# Fitting an antibody to a recombinase catalytic domain

This site sets greasy methionine and aromatic side chains among acidic and basic ones, so a binder must cover nonpolar surface without stranding a charge. The target is a resolvase/invertase-type recombinase catalytic domain-containing protein from Vibrionaceae, and the binder is an antibody Fv. All structures and binding effects here are computed, not measured.

Target sequence: MKRIGFVLLDQDREMQSYELNKAGCNAVIESLCIDDAIEQLSEGDVLVLWRMDKLAQSVEELKPKLDRVQGCGACLELIFEGLNTCDDGEWLSQLIEVVNKL

Starting Fv: VH: DVQLQESGPSLVKPSQTLSLTCSVTGDSISNIVWSWIRKFPGNRLEYMGYVLNNGIAFYNPSLKSRISITRDTSKNQYYLDLNSVTTEDTATYYCANKNLDYWGQGTLVTVSA VL: DIVLTQSPATLSVTPGNSVSLSCRASQSVFLVLHWYQQKSHESPRLLIKAGFFLNSGIPSRFSGSGSGTDFTLSINSVETEDFGMYFCQQDEGASSTFGGGTKLEIK

Numbering runs sequentially along each chain, not by an antibody convention. The starting Fv is the first lead.

## 1. Light-chain 91 and 92

Histidine goes in place of light-chain Asp91, which forms a salt bridge from CDR-L3 to target Arg51, and leucine in place of Glu92, which has no steady contact. The mutant underperforms badly in silico. His91 makes a backbone hydrogen bond with Arg51 and meets target Phe80, while Leu92 lies against target Asp53. These contacts probably cannot repay the lost charge pair.

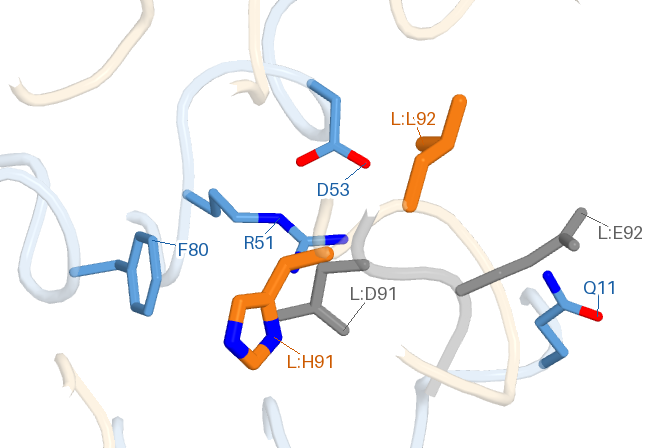
Light-chain His91 and Leu92 near target Gln11, Arg51, Asp53 and Phe80, with old side chains gray, new ones orange and target residues blue. Each close-up shows one of several predicted models, with close polar atoms joined by dashes; some don't hold up in repeat predictions, and the text doesn't count them.

## 2. Heavy-chain 99 and light-chain 32

This mutant has tryptophan in place of heavy-chain Asn99 (CDR-H3) and alanine in place of light-chain Val32 (CDR-L1), which touch target Phe80 and Asp53 respectively. It comes out behind in the prediction. Trp99 spreads across target Trp50, Ile79 and Phe80, but Ala32 only grazes target Arg51 and Asp53. Either the bulky indole or the shortened side chain could be responsible.

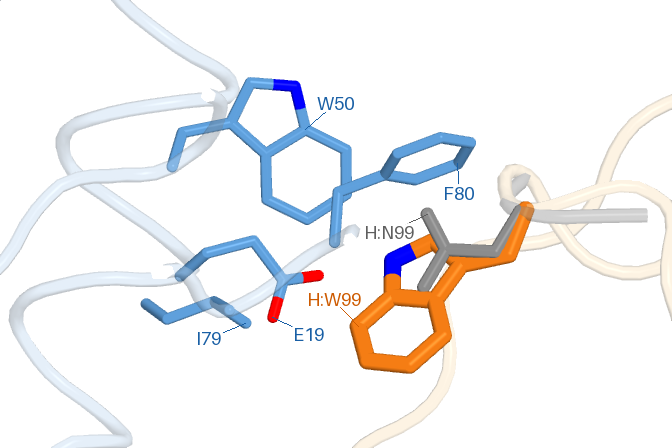
Heavy-chain Trp99 with target Glu19, Trp50, Ile79 and Phe80.

## 3. Light-chain 31, 91 and 92

The light chain takes serine in place of Leu31, glycine in place of Asp91 and lysine in place of Glu92. Leu31 rests on target Met52 and Asp53, Asp91 pairs with target Arg51, and Glu92 is unengaged. This is expected to be a much weaker binder. No reliable pose emerges, plausibly because packing and a salt bridge are removed together.

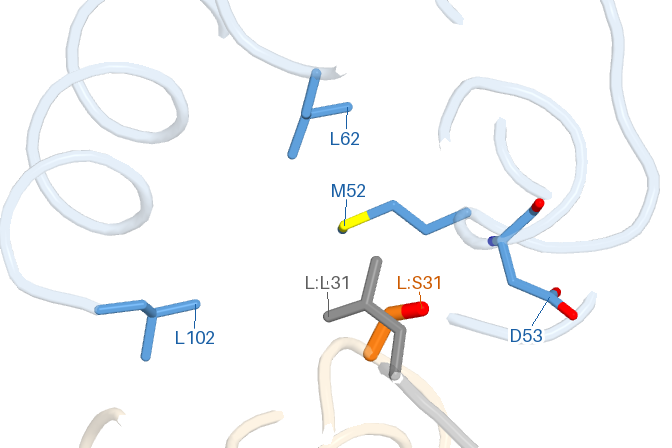
Light-chain Ser31 with target Met52, Asp53, Leu62 and Leu102.

## 4. Light-chain 31 and 32

Glutamate in place of light-chain Leu31 and glycine in place of Val32 alter the residues covering target Met52 and Asp53. The prediction puts the mutant far behind, again without a trustworthy pose. A carboxylate near Asp53 may be repelled, and glycine leaves no side chain to pack.

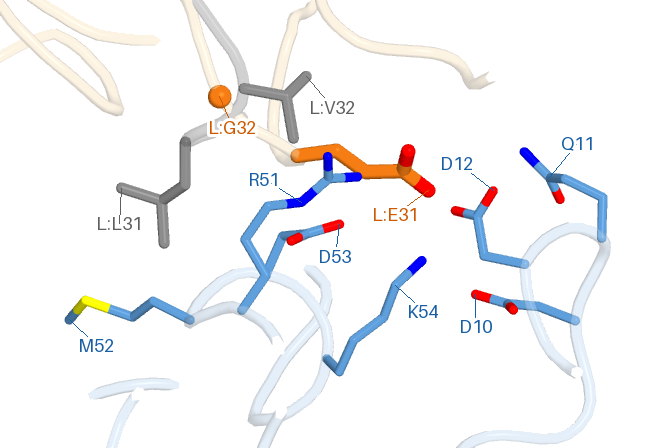
Light-chain Glu31 and Gly32, laid onto the earlier pose, with target Arg51, Met52, Asp53 and Lys54.

## 5. Heavy-chain 52 and 98

The heavy chain receives phenylalanine in place of Leu52 (CDR-H2), which touches target Glu14, and arginine in place of Lys98, which touches target Met15 near the like-charged Arg51. The mutant outperforms the current lead in silico, and both substitutions are kept. Phe52 covers Glu14, Met15 and Tyr18 along a target helix, and Arg98 adds target Trp50. Broader packing is the likely gain, since the like charges remain close.

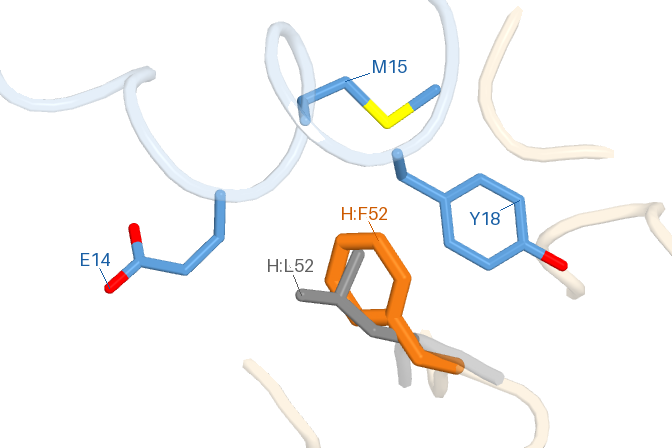
Heavy-chain Phe52 with target Glu14, Met15 and Tyr18.

## 6. Light-chain 30 and 53

Light-chain Phe30 spans target Ala56 through Val59 and Leu62, while light-chain Phe53 (CDR-L2) covers target Met52, Glu81 and Leu83. With isoleucine in place of Phe30 and histidine in place of Phe53, the mutant is expected to bind much more weakly. Ile30 retains only Val59. His53 loses Met52 but hydrogen-bonds to the Glu81 backbone. The shrunken footprint at 30 is my main suspect, though it is not tested alone.

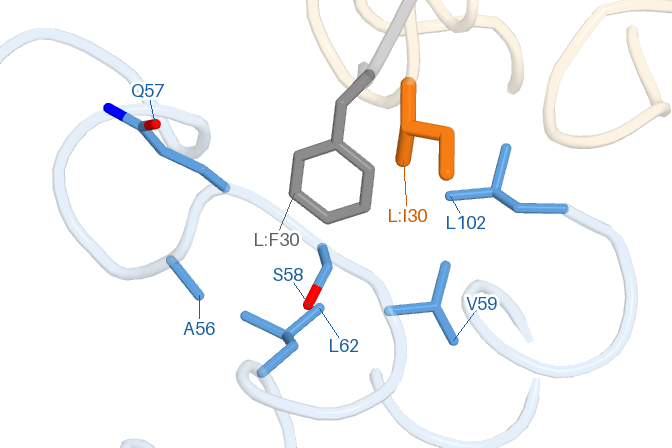
Light-chain Ile30 with target Ala56 through Val59, Leu62 and Leu102.

## 7. Heavy-chain 56 and light-chain 92

Lysine goes in place of both heavy-chain Ile56, which has no lasting contact, and light-chain Glu92, which brushes target Gln11. The mutant comes out ahead in the prediction and becomes the current lead. Lys56 forms a salt bridge with target Glu14, while Lys92 only skims target Gln11 and Gln57. The new charge pair is the clearest explanation, though removing an acid from this fairly acidic neighborhood may also help.

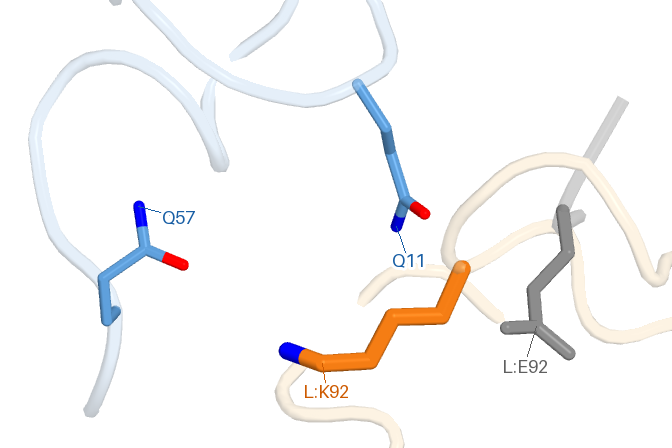
Light-chain Lys92 with target Gln11 and Gln57.

## 8. Heavy-chain 33, 52 and 58

Here the heavy chain has proline in place of Val33, leucine in place of Phe52 and tyrosine in place of Phe58. Val33 and Phe52 share target Met15 and Tyr18, Phe52 also covers target Glu14, and Phe58 just reaches it. The prediction is essentially level, so the current lead stays. Pro33 preserves the valine's contacts, Leu52 gives up Tyr18, and Tyr58 hydrogen-bonds to Glu14. Gains and losses may simply cancel.

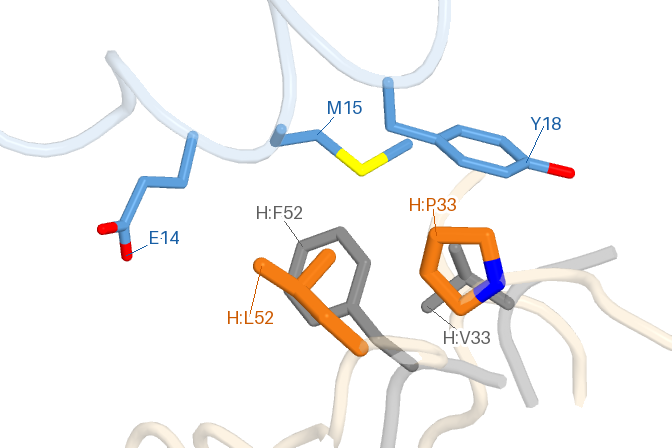
Heavy-chain Leu52 and Pro33 with target Glu14, Met15 and Tyr18.

## 9. Heavy-chain 30 and 99, light-chain 53

This mutant carries aspartate in place of heavy-chain Ser30, tyrosine in place of heavy-chain Asn99 and leucine in place of light-chain Phe53. Ser30 grazes target Tyr18, Asn99 touches target Phe80, and Phe53 covers target Met52, Glu81 and Leu83. It is expected to be a stronger binder, and all three substitutions carry forward.

Tyr99 nestles among target Met15, Glu19, Trp50 and Phe80, hydrogen-bonding to Glu19 and Trp50. A ring with a polar tip suits such mixed surroundings and probably drives the gain, since Asp30 makes no steady contact and Leu53 keeps only Glu81.

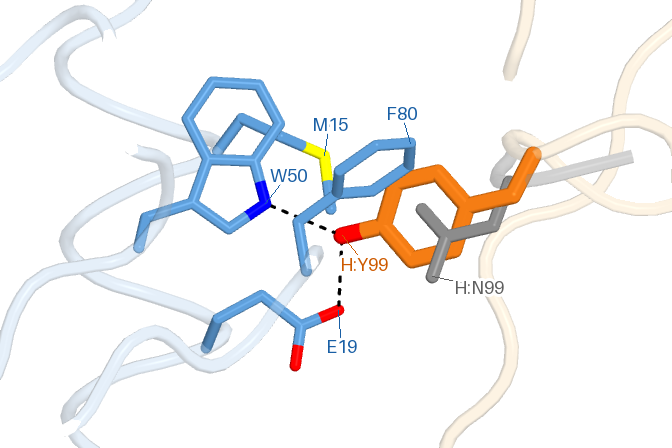
Heavy-chain Tyr99 with target Met15, Glu19, Trp50 and Phe80.

## 10. Light-chain 32 and 49

Leucine goes in place of light-chain Val32, which sits against target Arg51 and Asp53, and phenylalanine in place of light-chain framework Lys49, which lies on target Phe80 and hydrogen-bonds to its backbone. In silico, the mutant underperforms. Leu32 finds no new partners, and Phe49 contacts Phe80 and target Glu81 but cannot donate the hydrogen bond, a plausible cost.

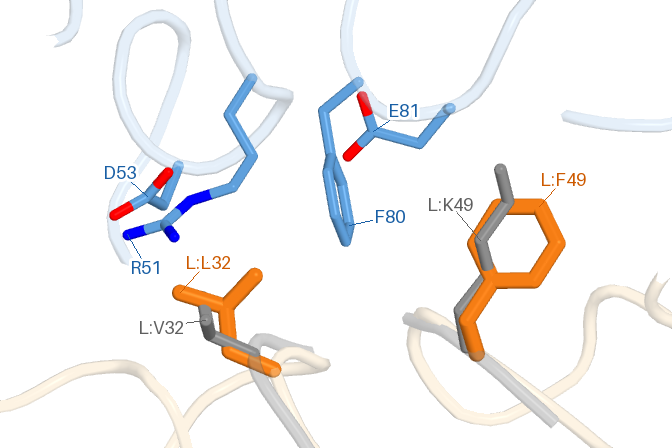
Light-chain Leu32 and Phe49 with target Arg51, Asp53, Phe80 and Glu81.

## 11. Light-chain 30 and 31

Light-chain Phe30 now reaches target Met52 and Asp53 as well as its earlier patch, and Leu31 touches target Leu102. Leucine in place of Phe30, with arginine in place of Leu31, comes out far behind in the prediction. Leu30 meets only target Gln57 and Leu102, and Arg31 finds no stable partner. An aliphatic side chain again seems unable to match the ring.

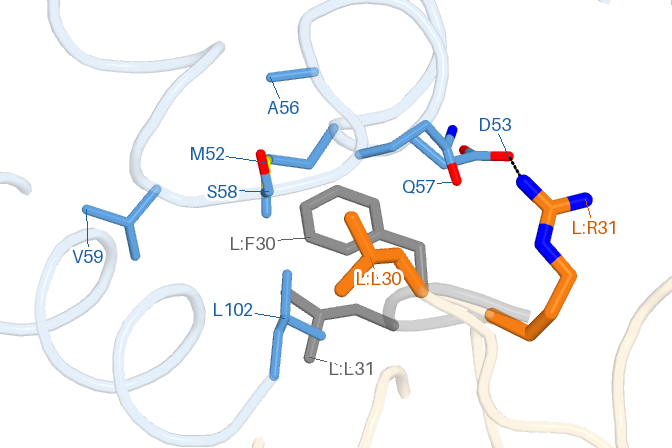
Light-chain Leu30 and Arg31 with target Met52, Asp53, Ala56 through Val59 and Leu102.

## 12. Light-chain 30, 91 and 93

The light chain takes glutamate in place of Phe30, tyrosine in place of Asp91 and histidine in place of Gly93. The originals respectively cover the patch around target Val59, pair with target Arg51 and brush target Gln11. A much weaker binder is expected. The pose shifts, Glu30 sits near the like-charged target Asp53, Tyr91 contacts Arg51 without a salt bridge, and His93 is unengaged. Two likely anchors have gone at once.

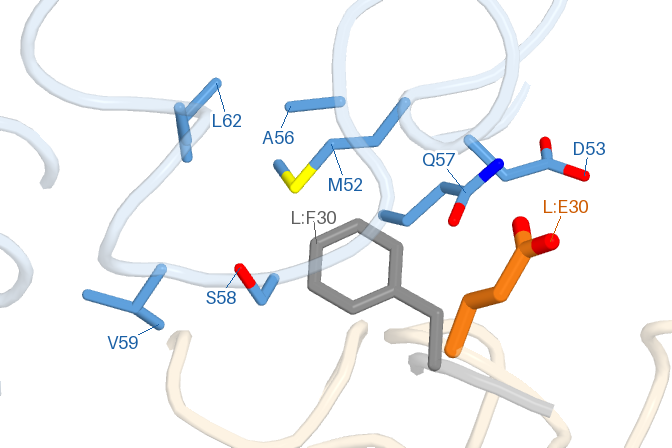
Light-chain Glu30 with target Met52, Asp53, Ala56 through Val59 and Leu62.

## 13. Heavy-chain 56 and 99, light-chain 92

Three starting residues return: isoleucine in place of heavy-chain Lys56, asparagine in place of heavy-chain Tyr99 and glutamate in place of light-chain Lys92. Lys56 pairs with target Glu14, and Tyr99 fills the site by target Trp50. Lys92 by now forms a salt bridge with target Asp53 and hydrogen bonds with target Gln11 and Gln57. The mutant falls behind in the prediction. Ile56 and Glu92 lose contact and Asn99 keeps only target Phe80, suggesting that the replaced residues matter as a group.

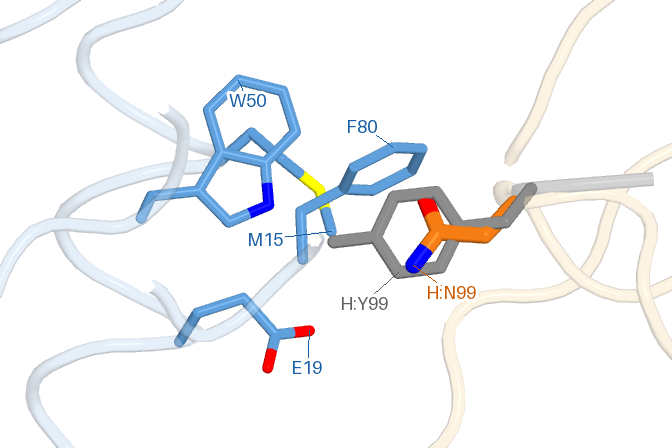
Heavy-chain Asn99 with target Met15, Glu19, Trp50 and Phe80.

## 14. Light-chain 53 and 91

Proline in place of light-chain Leu53 and leucine in place of Asp91 change the contacts with target Glu81 and Arg51 respectively. The mutant underperforms by a wide margin in silico. Pro53 disengages, and Leu91 keeps a backbone hydrogen bond with Arg51 but no salt bridge. Every substitution of Asp91 so far accompanies a large predicted loss, which implicates its charge, although none is made alone.

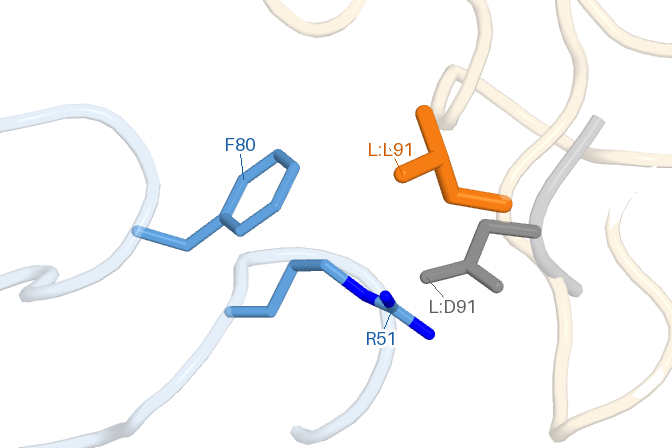
Light-chain Leu91 with target Arg51 and Phe80.

## 15. Heavy-chain 52 and 99

Lysine goes in place of heavy-chain Phe52, which covers target Glu14, Met15 and Tyr18, and arginine in place of Tyr99, which lies among target Met15, Glu19, Trp50 and Phe80. The mutant is expected to be a far weaker binder. Lys52 forms a salt bridge with Glu14, and Arg99 hydrogen-bonds to the Phe80 backbone, but both abandon Met15. The new polar bonds apparently cannot compensate for the lost packing.

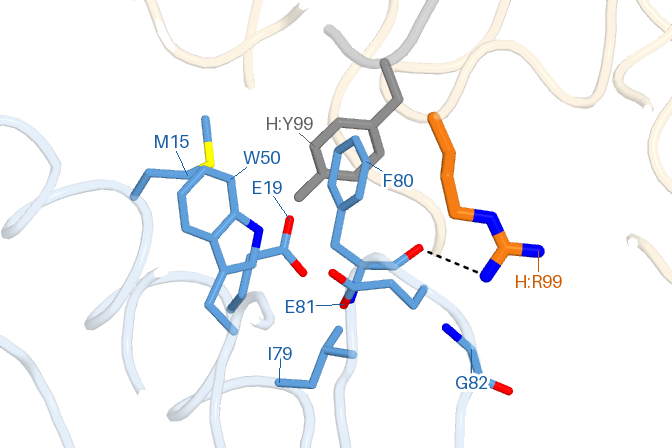
Heavy-chain Arg99 with target Met15, Glu19, Trp50 and Ile79 through Gly82.

## What the target asks of a binder

Mutant 9 is the best overall, far ahead of the start in the prediction and with a confidently modelled interface. It carries heavy-chain Asp30, Phe52, Lys56, Arg98 and Tyr99, plus light-chain Leu53 and Lys92.

Final Fv: VH: DVQLQESGPSLVKPSQTLSLTCSVTGDSIDNIVWSWIRKFPGNRLEYMGYVFNNGKAFYNPSLKSRISITRDTSKNQYYLDLNSVTTEDTATYYCANRYLDYWGQGTLVTVSA VL: DIVLTQSPATLSVTPGNSVSLSCRASQSVFLVLHWYQQKSHESPRLLIKAGFLLNSGIPSRFSGSGSGTDFTLSINSVETEDFGMYFCQQDKGASSTFGGGTKLEIK

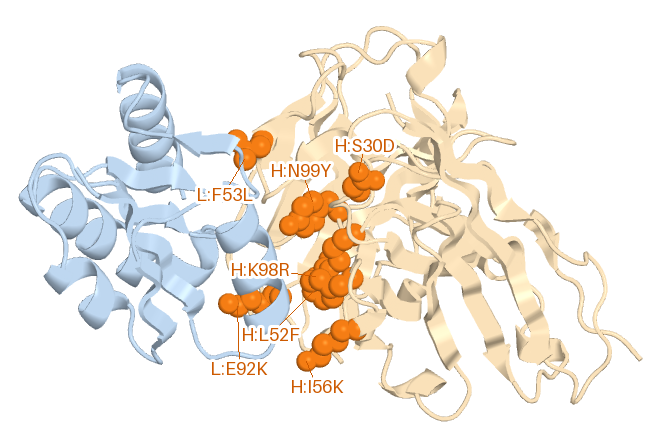
The final complex, with the target pale blue, the binder pale orange and side chains that differ from the start as orange spheres.

Because substitutions always come in groups, individual roles are inferred. The predictions favor phenylalanine at light-chain 30 over the patch around target Val59, tyrosine at heavy-chain 99 between target Glu19, Trp50 and Phe80, and a nonpolar side chain at heavy-chain 52 against target Met15. Around this packing they favor matched charges: light-chain Asp91 with target Arg51, heavy-chain Lys56 with target Glu14, and light-chain Lys92 with target Asp53. Light-chain Lys49 appears useful as a donor to the target Phe80 backbone.

They disfavor removing the Asp91 carboxylate, shrinking light-chain residues 30 to 32, placing acids near target Asp53, and trading well-packed rings for charged side chains, even when a new salt bridge forms.